Client: The target is a LuxR family two-component transcriptional regulator from Algoriphagus.

Target sequence: MSKITLFHIDDHPLFSQGVSSLLKGDPQFQWLGEAIDAEYGKRQVAYLQPDIVLLDYFLPDTNGIALGKEISKFSPRSKLVLFTMENSPTVVKQALESRFFGFISKSVEREILIKTLTSVGNGEKIFPQLKDKEIEKNLDLSLFNQLSKREKEIALMVKKGFTSSEIAEKLFISLLTVNTHRRNLIQKLGFKNVAQLSAFLSNVKNH

Starting minibinder: SSERRRRLRRQMKGFLPYLREEIEEFIEDVESGEESLEELLKQLEDIVEAGEEALRYMRRQLAQ

Predicted structure:
């Protein structure tokens, strides 16, 4: 009998231990391991070749969607699933566009988790449906609130139309530092450019 | 055990390009001269460890 193999990348090891314990009792799954950082996780996946890789969205120095793109280079048969507390419609849309097979809330009940992982293991794509714009705005605010204080300051000034030079002057930091923060902010949220960042910020902040 | 051999080939196909990229990054860091010798030795050790871990795992799969 062929088991569905799983690997988990999440910087919360007690959560990974809980998930593995929950799945250990189900004979259709085999837990191959977990990693708390992206570089070690990528190394493990490259030779383990798991059927499913569970990825948290917020990771040190990267995000789960960007990491999933790298993993696909070395394990193209692995089905990628975001498994996260994040439920922002923006992140859901990015995962859909990045060829993920699923998006699962960490708050989901055990039976739904098992059913979803079984469906993904069988080749199905499982994503939450998007709600009306008011609910989507509140969920995007949750993502914004997970940014660092400095990241929020810079994001709000970008929304107001300040250039990197103007931000550097107002915050008393170098232009290079501002550009590094802007690049990291765009990368952390998975946007391609400043325009996408500005559109996101318009949805989560009222004027 | 032809299924086992196909799985091992897939694992090699994924791991070898990963290892190649790690070696290429290591070469770039050596050439740049920006990293300390201790950091470079650590990177080399990590590359060797990655290969040893993968080999051990693949040998176990073959023995089953």
């Amino acid at each position: 009998m062929s088991k569905i193999t799983l690997f988990h990348i999440d910087d919360h090891p007690l959560f990974s231990q809980g998930v593995s314990s929950l799945l250990k009792g189900d004979p259709q799954f085999q837990w191959l391991g977990e990693a708390i950082d992206a570089e070690y996780g990528k190394r493990q996946v490259a030779y383990l070749q798991p059927d499913i890789v569970l990825l948290d969205y917020f990771l040190p120095d990267t995000n789960g969607i960007a990491l999933g793109k790298e993993i696909s280079k070395f394990s193209p048969r692995s089905k990628l699933v975001l498994f996260t507390m994040e439920n922002s419609p923006t992140v859901v849309k990015q995962a859909l566009e990045s060829r993920f097979f699923g998006f699962i809330s960490k708050s989901v009940e055990r039976e739904i988790l098992i059913k979803t992982l079984t469906s993904v293991g069988n080749g199905e794509k499982i994503f939450p449906q998007l709600k009306d714009k008011e609910i989507e705005k509140n969920l995007d605010l949750s993502l914004f609130n997970q940014l660092s204080k400095r990241e929020k300051e810079i994001a709000l000034m970008v929304k107001k139309g300040f250039t990197s030079s103007e931000i550097a002057e107002k915050l008393f930091i170098s232009l290079l530092t501002v550009n590094t923060h802007r690049r990291n902010l765009i990368q952390k949220l998975g946007f391609k450019n400043v325009a996408q960042l500005s559109a996101f910020l318009s949805n989560v902040k009222n004027h | 055990s032809s299924e086992r051999r196909r799985r091992l080939r897939r694992q090699m196909k994924g791991f070898l390009p990963y290892l190649r990229e790690e070696i290429e990054e290591f070469i770039e860091d050596v050439e740049s001269g920006e990293e300390s010798l201790e950091e470079l030795l650590k990177q080399l050790e990590d590359i060797v460890e990655a290969g040893e871990e993968a080999l051990r795992y693949m040998r176990r799969q073959l023995a089953q």

Consultant: All structures here, and all verdicts on binding, are computed rather than measured.

Client: Would you expect the binder mutations E22A and A54M to destabilise the complex?

Consultant: Yes, it is likely to be greatly destabilised. In the starting binder, E22 on helix 1 lies near the target's like-charged E39, and A54 on helix 2 rests against target Y47. The mutant has no reliable pose. Methionine may crowd Y47, but the two mutations are not separated.

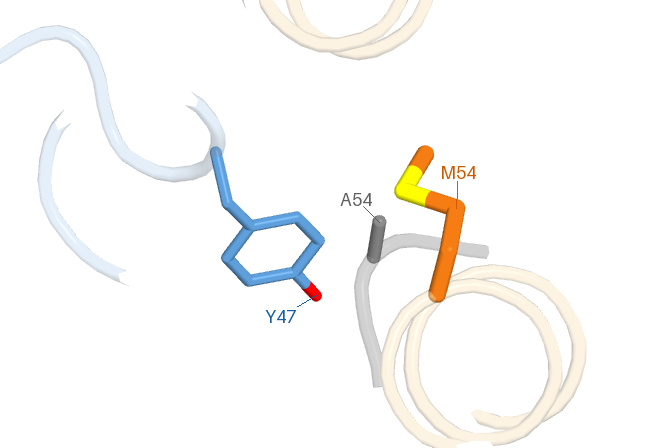
A54M beside target Y47, with the old side chain gray, the new one orange and the target's residues blue. The close-ups each come from a single predicted structure, whose polar contacts are dashed; only those that persist from model to model count as bonds in the text.

Client: Is the A54K mutant predicted to be the better binder?

Consultant: No, it is predicted to be far worse, and the start remains the baseline. With lysine replacing the alanine against target Y47, the binder cannot be placed with confidence. I infer that this spot suits a small side chain that lets the helix lie close to the ring.

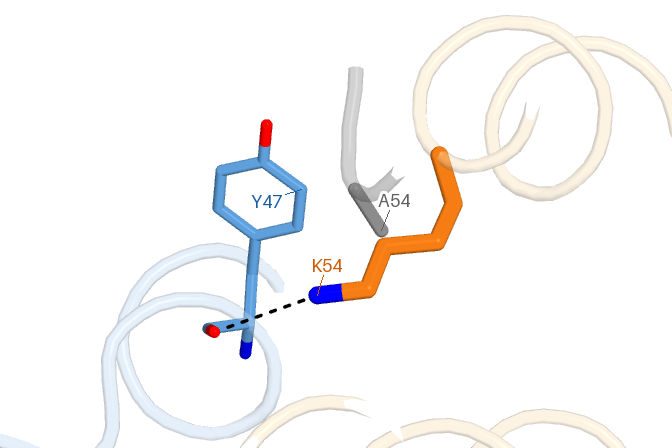
A54K beside target Y47.

Client: Is Q11N with E22K a gain or a loss for binding, in your view?

Consultant: A predicted gain, so this becomes the baseline. On helix 1, Q11 leans on target Q49, whereas the shorter N11 touches target Y47 and hydrogen-bonds to the backbone of Y47 and L48. K22 turns a likely repulsion from target E39 into a salt bridge, despite the target's nearby K42. Binder Y18 also gains a hydrogen bond to E39. Either mutation could be responsible.

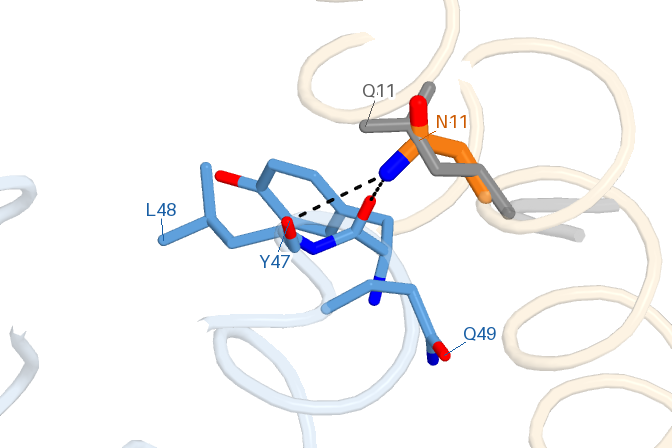
Q11N with target Y47, L48 and Q49.

Client: Does P17K favour binding or disfavour it?

Consultant: It is predicted to favour it, and joins the baseline. Both residues contact target F74. Binder N11 picks up target Q49 but loses its hydrogen bond to L48, and binder Y18 loses its bond to target E39. The contacts do not explain the gain; removing a proline may steady helix 1.

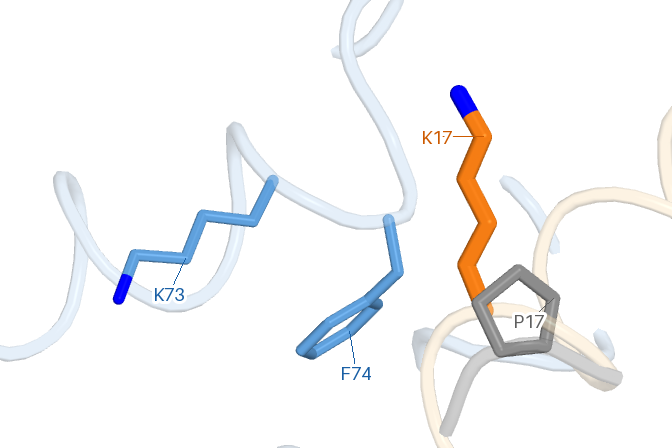
P17K with target K73 and F74.

Client: Classify the mutant with R10W and N11L as affinity-enhancing, affinity-reducing or neutral.

Consultant: Strongly affinity-reducing, by prediction. W10 keeps the contact with target R77 without arginine's like charge. L11 still touches target Q49 but loses both the packing and the backbone hydrogen bond with target Y47. Leucine has no side-chain amide, which may be the cost, though tryptophan could contribute.

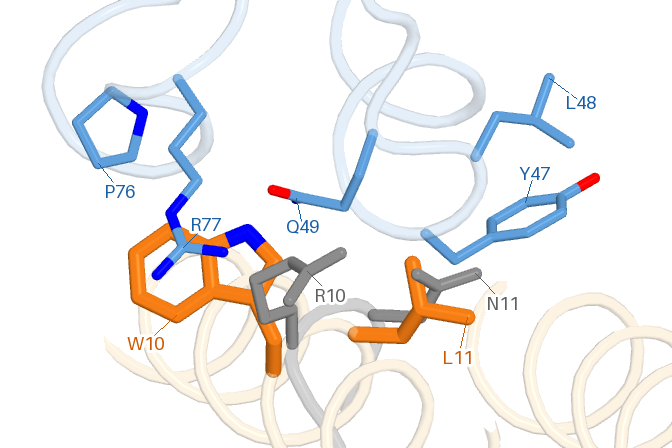
N11L and R10W with target Y47, L48, Q49, P76 and R77.

Client: Would you expect R7G with Y18Q to destabilise the complex?

Consultant: Yes, severe destabilisation is expected, and no dependable pose emerges. In the baseline, R7 forms a salt bridge with target D51, while Y18 nestles among target K42, R43, A46 and F74. Glycine removes the charge and can loosen a helix, and glutamine lacks the ring's broad surface. Either loss might matter.

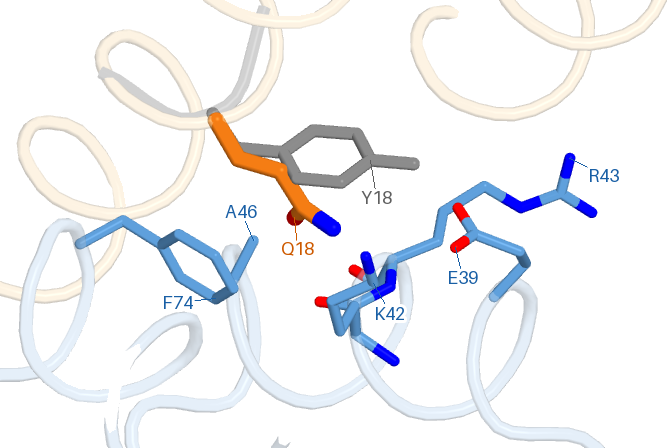
Y18Q, laid onto the baseline pose, with target E39, K42, R43, A46 and F74.

Client: Is the mutant with R10E and E21Y predicted to be the better binder?

Consultant: No, predicted worse. E10 replaces the like-charge contact with target R77 by a salt bridge. Binder E21 only grazes target K73, whereas Y21 hydrogen-bonds to target E70, and binder R7 gains a hydrogen bond to the backbone of target Q49. These contacts look helpful and leave the decline unexplained.

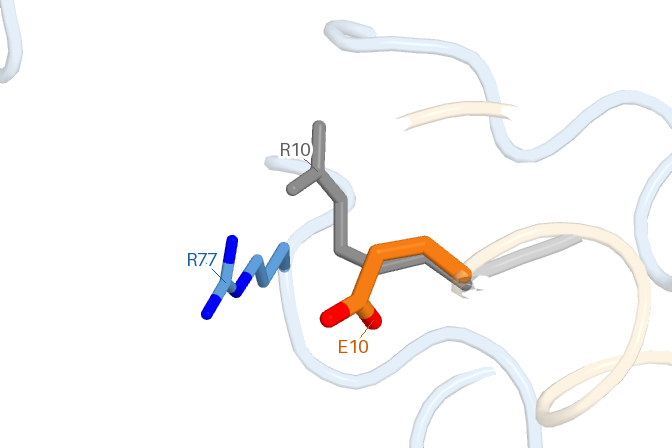
R10E beside target R77.

Client: Is E35V a gain or a loss for binding?

Consultant: Seemingly neither; the prediction is a wash, and the baseline keeps E35. This position lies in a binder loop, where neither glutamate nor valine makes lasting contact with the target, which probably explains the indifference.

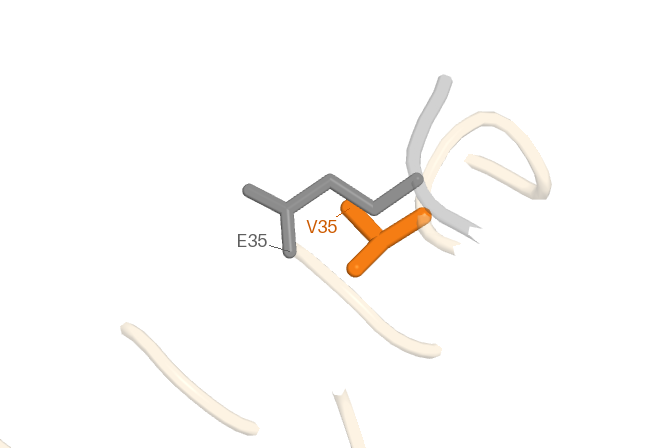
E35V, with no target residue close enough to be drawn.

Client: Does N11F with E53Y favour binding or disfavour it?

Consultant: It is predicted to disfavour it heavily. In the baseline, N11 bonds to the backbone of target Y47, while E53 forms a salt bridge with target R43, hydrogen-bonds to Q44 and touches Y47. The mutant sits elsewhere, with F11 against target F172 and Y53 against F172, I173 and S174. Those lost polar contacts may help specify the original site.

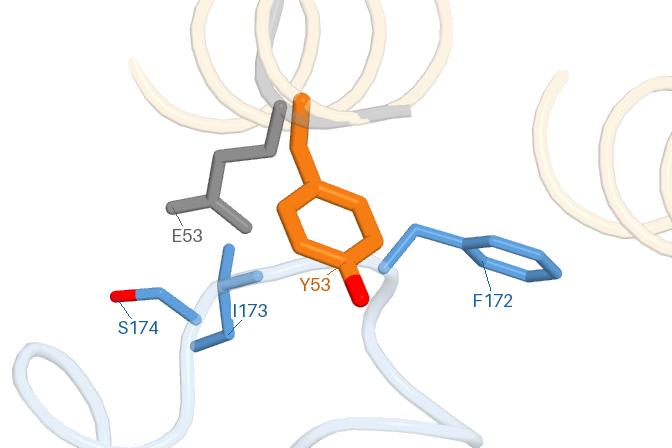
E53Y with target F172, I173 and S174, the old binder laid onto the new pose.

Client: How would you classify the effect of N11A with Y57L on affinity?

Consultant: As sharply reducing predicted affinity. A11 still touches target Y47 but gives up the backbone hydrogen bond and the contact with target Q49. On helix 2, Y57 covers target Y47 and L48, while L57 reaches only Y47. Binder Y18 regains its bond to target E39 and binder E21 meets target F74, apparently without making up for the smaller side chains.

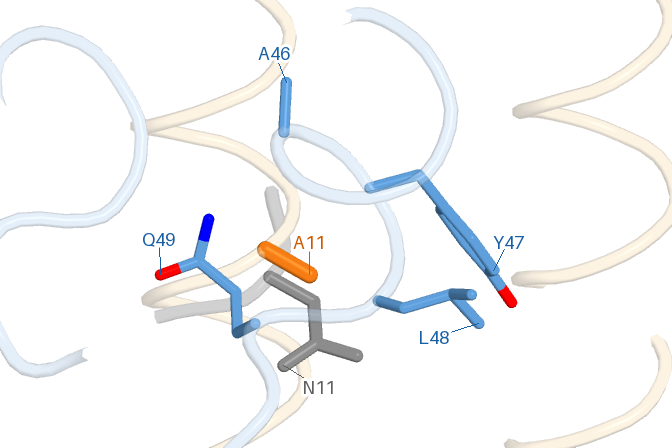
N11A with target A46, Y47, L48 and Q49.

Client: Would you expect E53L with A54W to destabilise the complex?

Consultant: Yes, the predicted destabilisation is large, with no trustworthy pose. Both original residues lie against target Y47. Leucine cannot reproduce E53's polar bonds to target R43 and Q44, and tryptophan probably overfills the space at 54. Their shares of the damage are unknown.

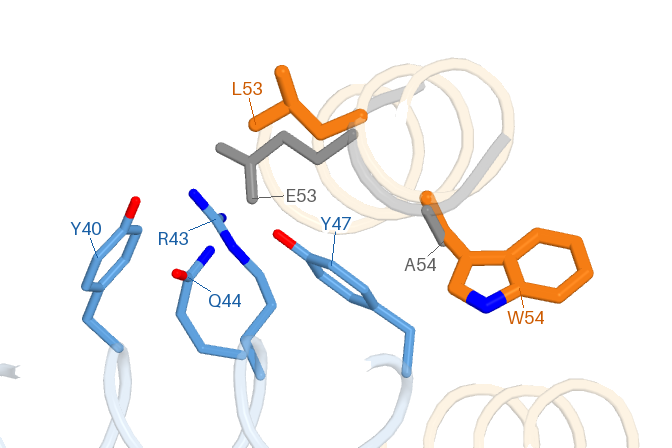
E53L and A54W, laid onto the baseline pose, with target Y40, R43, Q44 and Y47.

Client: Is the mutant with E49Q and Y57M predicted to bind better?

Consultant: No, it is predicted to bind far worse, and its placement is uncertain. Baseline E49 only brushes target R43, whereas Y57 lies across target Y47 and L48. I suspect the missing ring, as with Y57L, but neither is tested alone, and losing a negative charge near R43 could also hurt.

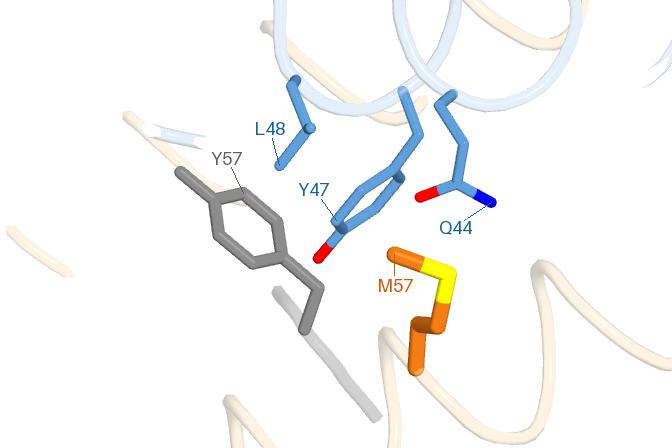
Y57M with target Q44, Y47 and L48.

Client: In your view, is F15Y with A54K a gain or a loss?

Consultant: A large predicted loss, leaving no convincing pose. Baseline F15 presses against target A46 and Y47, with a backbone-to-backbone hydrogen bond to A46, and binder A54 also meets Y47. A54K alone is already very damaging in the starting design, so this says little about tyrosine at 15.

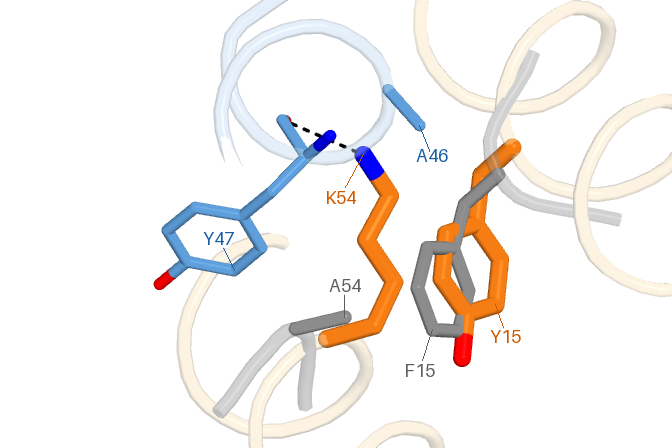
F15Y and A54K with target A46 and Y47.

Client: Does N11Q with K17D favour binding or disfavour it?

Consultant: It disfavours it in the predictions. Q11 keeps the contacts with target Y47 and Q49, but its hydrogen bond moves from the backbone of Y47 to that of L48. D17 touches target F74, as K17 does. The longer amide may fit less well, or aspartate, a poor helix former, may weaken helix 1.

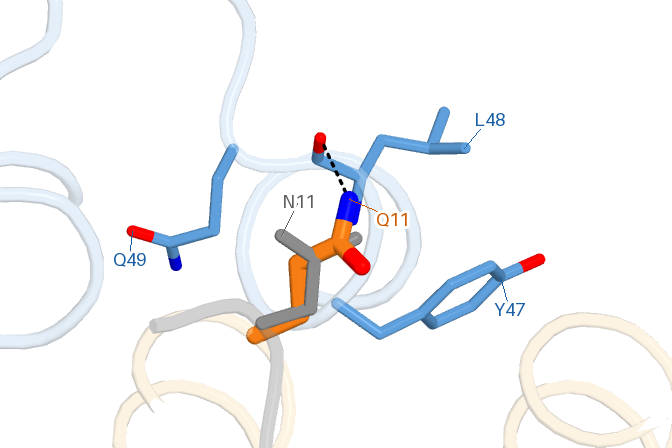
N11Q with target Y47, L48 and Q49.

Client: Classify R10Y with E21M as affinity-enhancing, affinity-reducing or neutral.

Consultant: Affinity-enhancing, by prediction, and both mutations enter the baseline. Y10 lies against target R77 without arginine's like charge and also reaches Q49. Where E21 hardly meets target K73, M21 settles against both K73 and F74, plausibly suiting the lysine's hydrocarbon stem and the ring. Binder N11 also recovers its hydrogen bond to the backbone of target L48. Neither mutation can be credited alone.

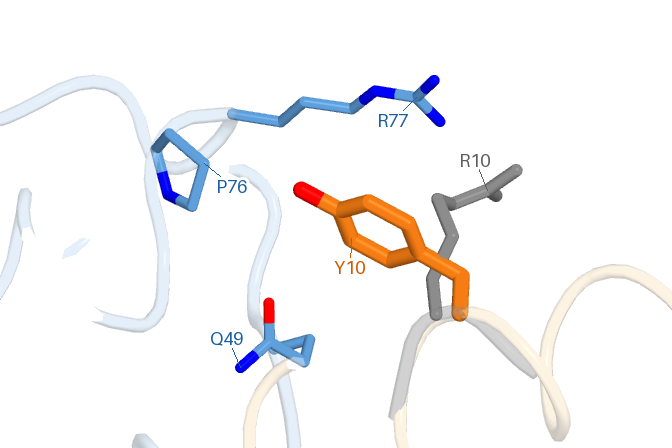
R10Y with target Q49, P76 and R77.

Client: Which design is best overall?

Consultant: That mutant, which carries R10Y, Q11N, P17K, E21M and E22K. It is predicted to bind far better than the start, with a confidently modelled interface.

Final sequence: SSERRRRLRYNMKGFLKYLRMKIEEFIEDVESGEESLEELLKQLEDIVEAGEEALRYMRRQLAQ

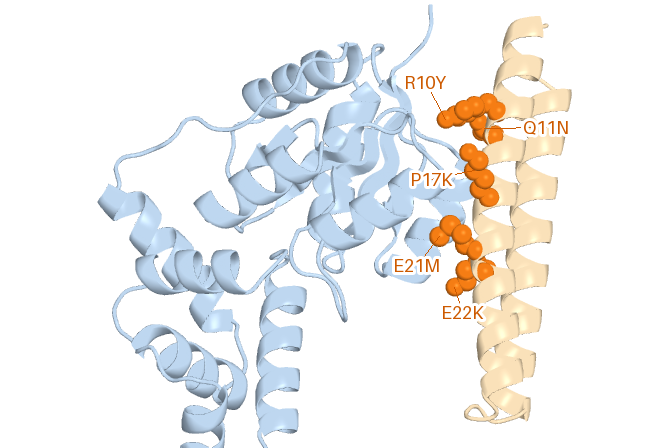
The final complex, with the target pale blue, the binder pale orange and side chains that differ from the start as orange spheres.

Client: What does this target want from a binder?

Consultant: The predictions favour two helices gathered around target A46 and Y47, with aromatic residues at binder positions 15, 18 and 57 and a small alanine at 54. Around that core, they favour a short amide at 11 for the backbone of target Y47 and L48, a positive charge at 22 facing target E39, and glutamates at 49 and 53 facing target R43. Tyrosine at 10 beside target R77 fares well together with methionine at 21 against target K73 and F74, and lysine beats proline at 17.

They argue against long or bulky residues at 54, nonpolar ones at 11, and giving up the acid at 53 or the rings at 18 and 57. Of these preferences, only alanine over lysine at 54 and lysine over proline at 17 rest on single mutations; the rest are inferred from paired mutations and modelled contacts.